User: The target is a nitroreductase family deazaflavin-dependent oxidoreductase from a Caldilineaceae bacterium.

Target sequence: MAQRNLSLAIANPMMKFILQSPLHRIASSQIMLITVTGRKSGKQYTTPVNFVEIDDFEDEGLLSVVSHQHRTWWRNLRGGAPVTIVLRGQRRQAYAEVFEEQAEVAERLYDHLLDVPQFAEPLGVGLDADGEPIRADADTAAVGKVMVEVWRE

Starting minibinder: EEEEEGEEEEEEQMLELLLYVTVSIIYHLRKKFPDSDEVDEAYREFNASLKDPEKFLKVAAKIIAMALRLLR

Modelled complex:
Amino acid sequence: MAQRNLSLAIANPMMKFILQSPLHRIASSQIMLITVTGRKSGKQYTTPVNFVEIDDFEDEGLLSVVSHQHRTWWRNLRGGAPVTIVLRGQRRQAYAEVFEEQAEVAERLYDHLLDVPQFAEPLGVGLDADGEPIRADADTAAVGKVMVEVWRE
Amino acid sequence: EEEEEGEEEEEEQMLELLLYVTVSIIYHLRKKFPDSDEVDEAYREFNASLKDPEKFLKVAAKIIAMALRLLR
Repeated sequence: MAQRNLSLAIANPMMKFILQSPLHRIASSQIMLITVTGRKSGKQYTTPVNFVEIDDFEDEGLLSVVSHQHRTWWRNLRGGAPVTIVLRGQRRQAYAEVFEEQAEVAERLYDHLLDVPQFAEPLGVGLDADGEPIRADADTAAVGKVMVEVWRE
Repeated sequence: EEEEEGEEEEEEQMLELLLYVTVSIIYHLRKKFPDSDEVDEAYREFNASLKDPEKFLKVAAKIIAMALRLLR
């Protein structure tokens, strides 16, 4: 309780400091807002998420998000759902779906990390001699995670 | 069976987002200053800190300060 709560109390001011500094461009390139509709209440919930654009189309590509099974926001996307995103300052309508099966998560996590190999080690995935994610590590890292895919409309 | 819809984890999300932002900052520093011993050391410290939130926050603060100095 105490150690975790203290760490989070420090992280919030640090993020606010980054966003108010010249480093804000790096932060805003990694974070988008996603608004989901609660499937029980109909209420809208907005949360910041990290994302990776998967290189199919520069303007219309897939946005890939890694999340964790214990989080709740993505559960509203089971079966697919419309969402609103704020991406680099632009509000857009989009469609999102979630993948929870280990094999599906592992496949998508591997593809995610191909585009951002710098995030591999923080997620527990090593890189091989060619700089590509190691598949066995992606299989292991997929445990406890979900993948959310967002398509801009 | 019934799940809460999205309010509970704001603080955990912020720590995770800070992680991703810090990765992006140190990655940018390494690309811009590939021969910097200072940046290389910060990268090693960062990777060693990933399993200890208190160490991570200290190293992240160092990386932020370094970036503000070096990217001016």

All structures and effects here are computed predictions for the binding interface, not measurements. What do the binder edits E4D and Q13E do in the first round?

Expert: The calculation is indifferent, so the starting design remains the running best. D4 sits closer against target T72. On the first helix, E13 keeps the hydrogen bond to target T47 and gains a salt bridge to R71. Binder E16 loses its own bridge to that arginine, so the gain may be merely a swap.

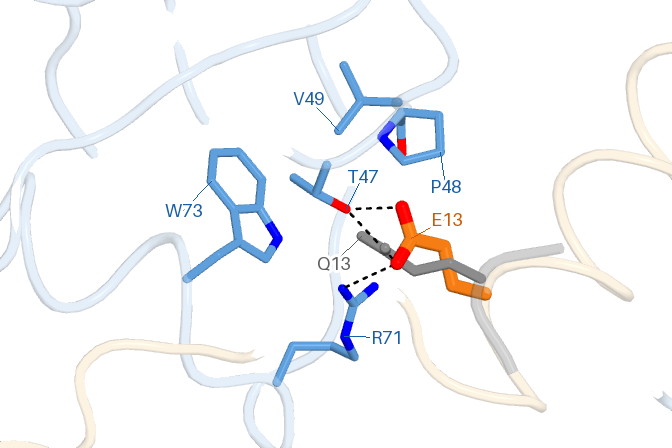
Q13E near target T47, P48 and R71, with the old side chain gray, the new one orange and target residues blue. The close-ups each come from a single predicted structure, whose polar contacts are dashed; a bond that most other predictions lack is treated as absent in the text.

User: What about A61G with I64T?

Expert: Predicted binding is about the same, and neither is kept. Both lie on the third helix, where position 61 only grazes target M14 either way. Threonine at 64, though smaller and more polar, still meets target F17 and I18.

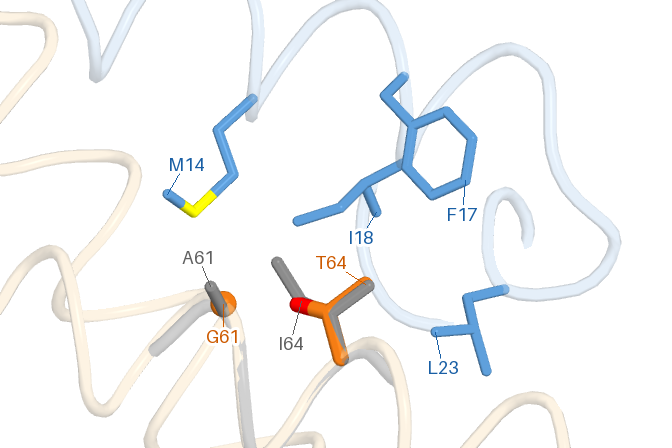
I64T and A61G beside target M14, F17 and I18.

User: And E1N with E4F?

Expert: This pair is favored by the calculation and becomes the running best. The contacts don't explain why: neither new residue in the N-terminal loop holds a steady target contact, and binder E5 loses some of its own. Neither edit can be credited alone.

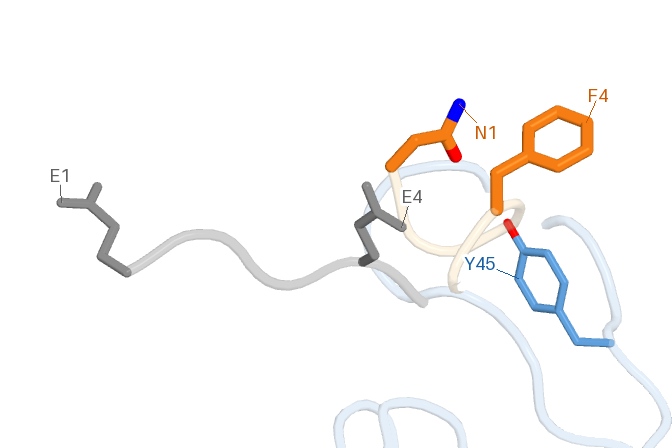
E4F and E1N near target Y45, with the old binder laid onto the new pose.

User: What happens with E3Y and I64M?

Expert: They are computed to be neutral and are dropped. In the loop, Y3 gives up the glutamate's hydrogen bond to target Y45 but lies against both Y45 and W73, perhaps an even trade. M64 covers target F17 and I18 as isoleucine does.

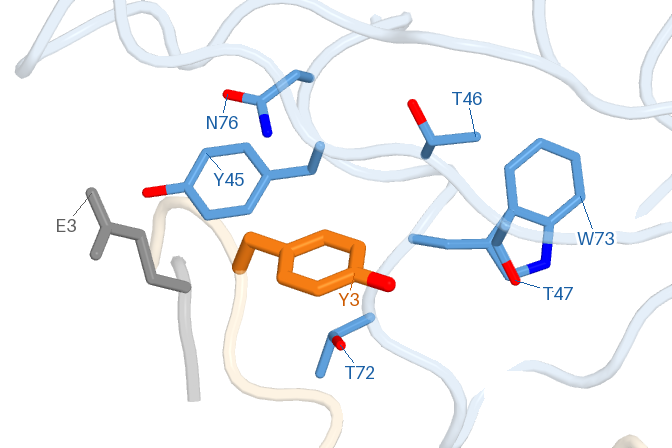
E3Y near target Y45 and W73, with the old binder laid onto the new pose.

User: How does L17V fare?

Expert: It is predicted to weaken binding, so leucine stays. From the first helix, L17 nestles among target I31, P48, V49 and N50. Valine picks up target M15 but loses N50, and binder S24 loses its hydrogen bond to Q30. The shorter, beta-branched side chain probably fits this mostly nonpolar patch less well.

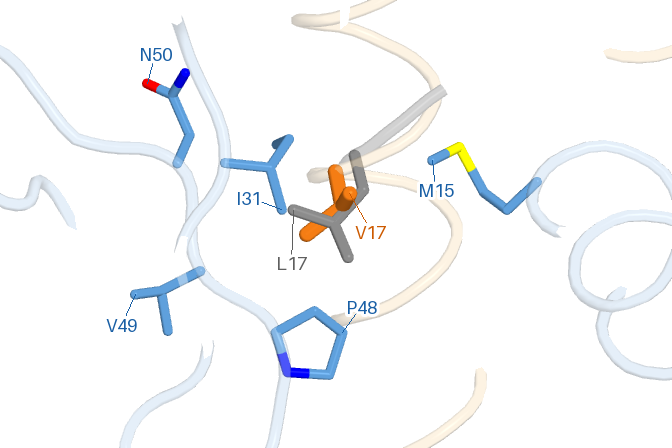
L17V among target M15, I31, P48, V49 and N50.

User: And L17F with A61G?

Expert: The calculation disfavors the pair, and it is discarded. F17 touches target M15, I31 and P48 but loses V49 and N50. Position 61 still only brushes target M14, and A61G appeared earlier in a neutral pair, so phenylalanine is the likelier cause. With both a smaller and a larger residue faring worse, leucine's shape seems to matter.

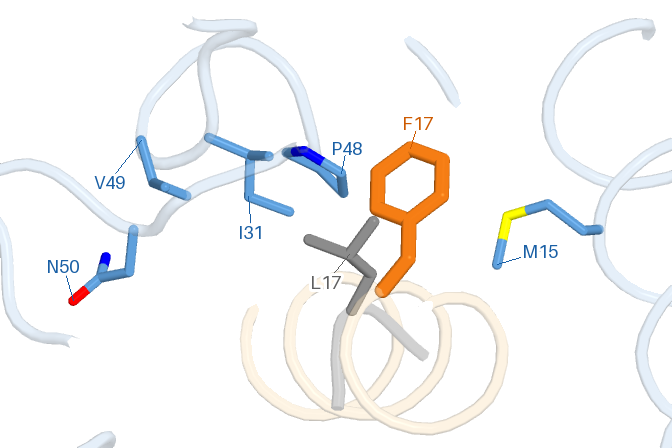
L17F among target M15, I31, P48, V49 and N50.

User: What does L50F do?

Expert: It leaves predicted binding essentially unchanged and is not adopted. Leucine and phenylalanine in this binder loop both rest against target P122, and the ring finds no new partner.

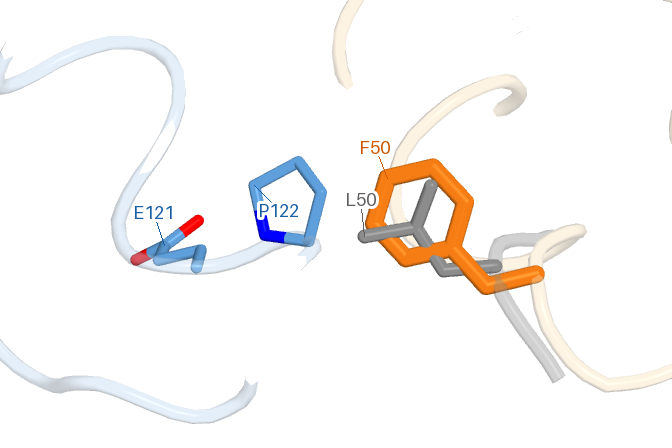
L50F beside target E121 and P122.

User: What about V23L and F46H?

Expert: The calculation has no preference, so the running best stands. On the first helix, V23 touches target Q118 and F119, whereas leucine shifts to F119 and P122. Position 46, on the second helix, has no lasting target contact with either side chain.

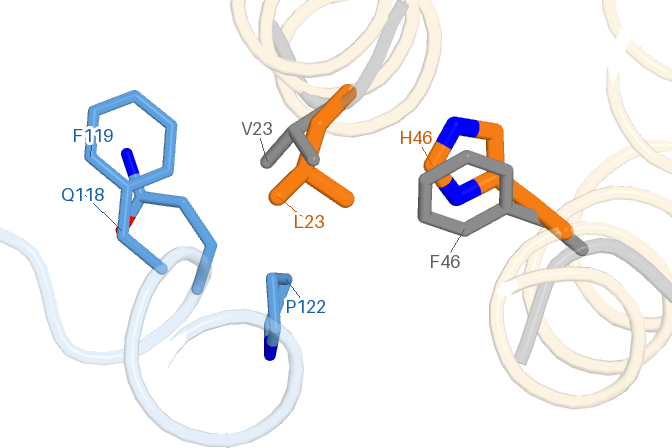
V23L and F46H, with target Q118, F119 and P122.

User: How about Q13E with I25Y?

Expert: Together they are computed to be strongly unfavorable, and both are dropped. E13 retains the bond to target T47 and bridges to R71, but loses glutamine's hydrogen bond to the P48 backbone. Where I25 touches only target I26, tyrosine also reaches I18 and L23, bonding to the latter's backbone. Meanwhile, binder E16 loses its bond to target H68, and binder L68 leaves P22.

Since Q13E was part of a neutral pair earlier, I suspect the bulky tyrosine disturbs the fit despite its added contacts, though it isn't tested alone.

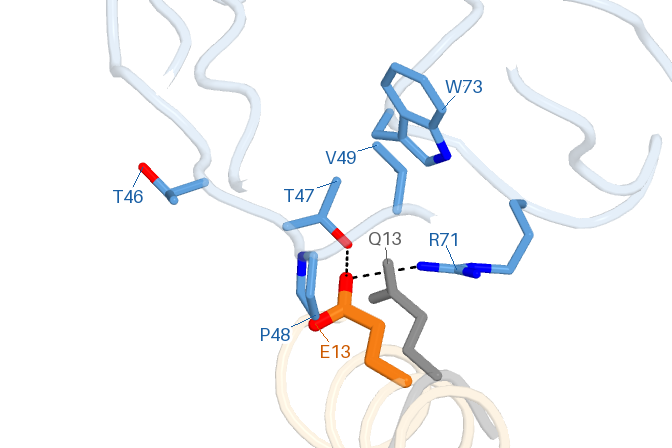
Q13E near target T47, P48 and R71.

User: And Y27W with L50F?

Expert: These are predicted to strengthen binding, and both enter the running best. Y27, on the first helix, touches target Q118, while tryptophan's broader ring covers P117 as well. F50 stays against target P122. L50F alone was neutral on the same design, so W27 probably supplies the gain, although the two could cooperate.

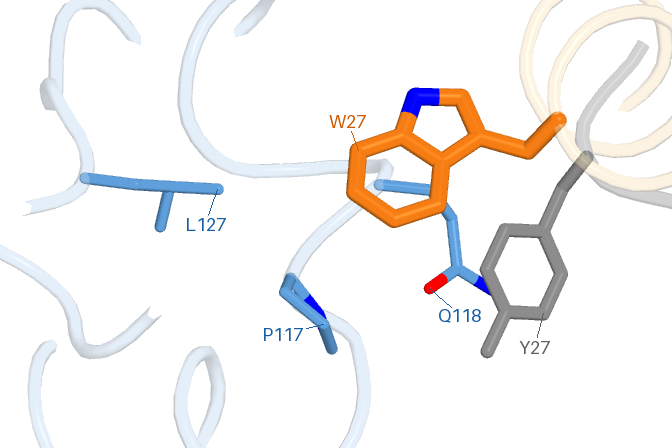
Y27W beside target P117, Q118 and L127.

User: What comes of E8L and E54K?

Expert: The computed effect is negligible, and neither is retained. Leucine removes E8's salt bridge to target R4 and finds no replacement, suggesting that bridge is dispensable. On the third helix, E54 only skims target L6, and lysine has no regular partner.

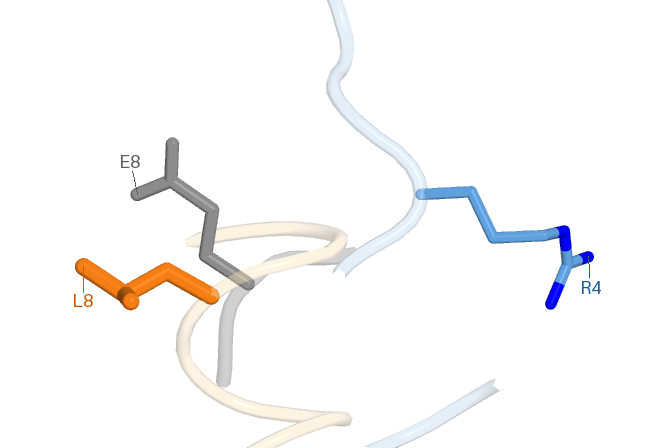
E8L near target R4.

User: What about E12D with E16A?

Expert: The pair is heavily disfavored by the calculation and is set aside. On the first helix, E12 hydrogen-bonds to target H70, while E16 bonds to H68 and forms a salt bridge with R71. The shorter D12 loses its hold, and A16, lacking a carboxylate, hardly reaches R71. Losing this polar network probably explains the drop, but this round cannot divide the cost between the edits.

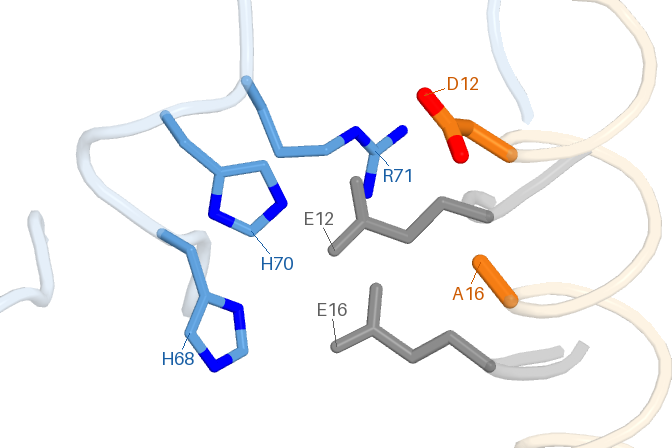
E16A and E12D facing target H68, H70 and R71.

User: How does V23A do?

Expert: It is computed to be favorable and joins the running best. Valine now touches target Q118, F119 and P122, whereas alanine keeps only Q118. Elsewhere, binder L57 gains contact with target S7. The contacts offer no clear explanation, though a small side chain may let the helix settle more comfortably.

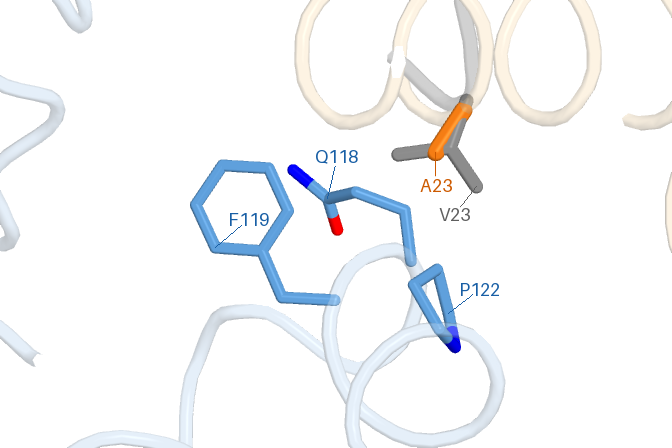
V23A beside target Q118, F119 and P122.

User: And E16D with L57M?

Expert: Predicted binding holds about level, so the running best is unchanged. Although shorter, D16 preserves both the hydrogen bond to target H68 and the bridge to R71, suggesting the carboxylate matters more than its reach. On the third helix, M57 exchanges leucine's contacts with target S7, I10 and A11 for target M14.

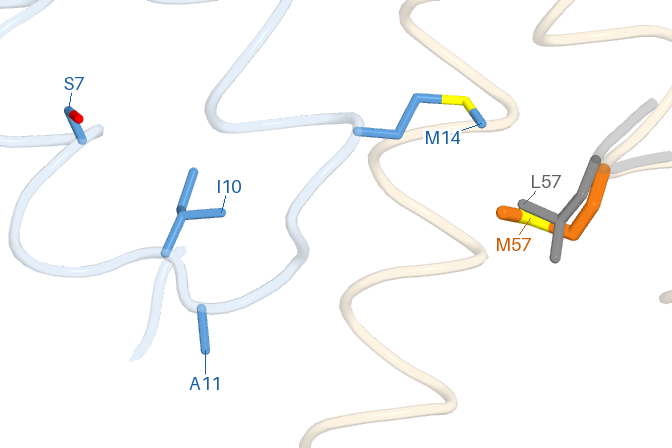
L57M near target S7, I10, A11 and M14.

User: What do F4Y and A23S do?

Expert: The calculation rates them about even, and neither carries forward. In the running best, F4 now lies against target V36, G38 and Y45, while tyrosine sits against Y45 and W73. S23 stays small and adds a hydrogen bond to the target Q118 backbone, without a net gain for the pair.

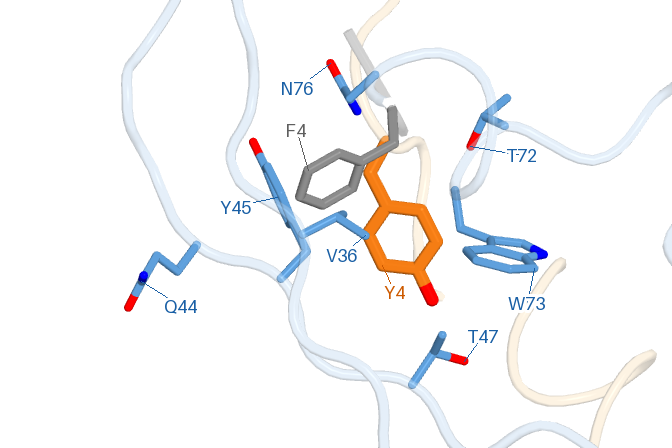
F4Y near target V36, Y45 and W73.

User: What about E12L and M14N?

Expert: They make no appreciable computed difference and are left out. L12 forfeits salt bridges to target R4 and R71 and the bond to H70. Nearby on the first helix, N14 touches target N12 instead of A11 and M15. The contacts don't explain this tolerance, but it hints that E16A was the costlier partner of E12D.

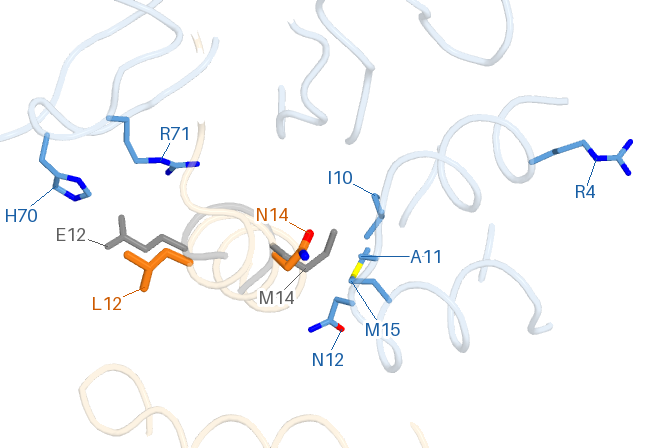
M14N and E12L, with target R4, A11, N12, M15, H70 and R71.

User: And E2D with L68H?

Expert: The prediction is level, so neither is kept. E2 scarcely meets the target, whereas D2 hydrogen-bonds to the backbone of its R39–S41 loop and to the S41 side chain. On the third helix, the more polar histidine keeps target F17 but loses leucine's contacts with P22 and L23. Gain and loss may cancel.

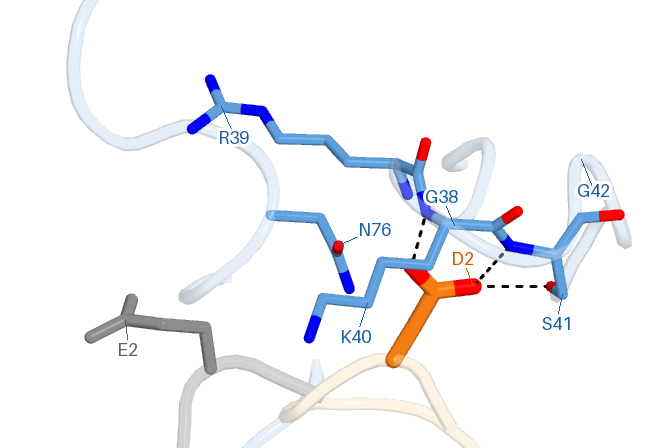
E2D beside target R39, K40 and S41, with the old binder laid onto the new pose.

User: Which design is best overall, and what does this target want?

Expert: The best carries E1N, E4F, V23A, Y27W and L50F. It is strongly favored over the start by the calculation, with a confidently predicted interface.

Final sequence: NEEFEGEEEEEEQMLELLLYVTASIIWHLRKKFPDSDEVDEAYREFNASFKDPEKFLKVAAKIIAMALRLLR

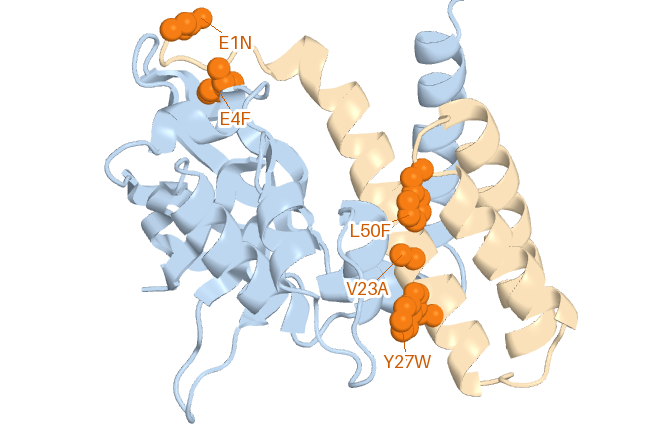
The final complex, with the target pale blue, the binder pale orange and side chains that differ from the start as orange spheres.

The predictions favor an interface carried by the binder's first helix. They prefer leucine at 17, against target I31, P48, V49 and N50, and apparently an acid at 16, facing H68 and R71. Near target P117 and Q118, they favor a small residue at 23 and the broad ring of tryptophan at 27. N1 and F4 are favored as a pair, with the ring ending up against target Y45.

The third helix covers the target's nonpolar I10, F17, I18 and L23 using binder L57, I64 and L68, but seems more tolerant of edits. The salt bridges from binder positions 8 and 12 also appear dispensable.

The predictions argue against valine or phenylalanine at 17 and, on evidence from paired edits, against removing the acid at 16 or placing a bulky tyrosine at 25. Extra contacts alone do not reliably improve predicted binding.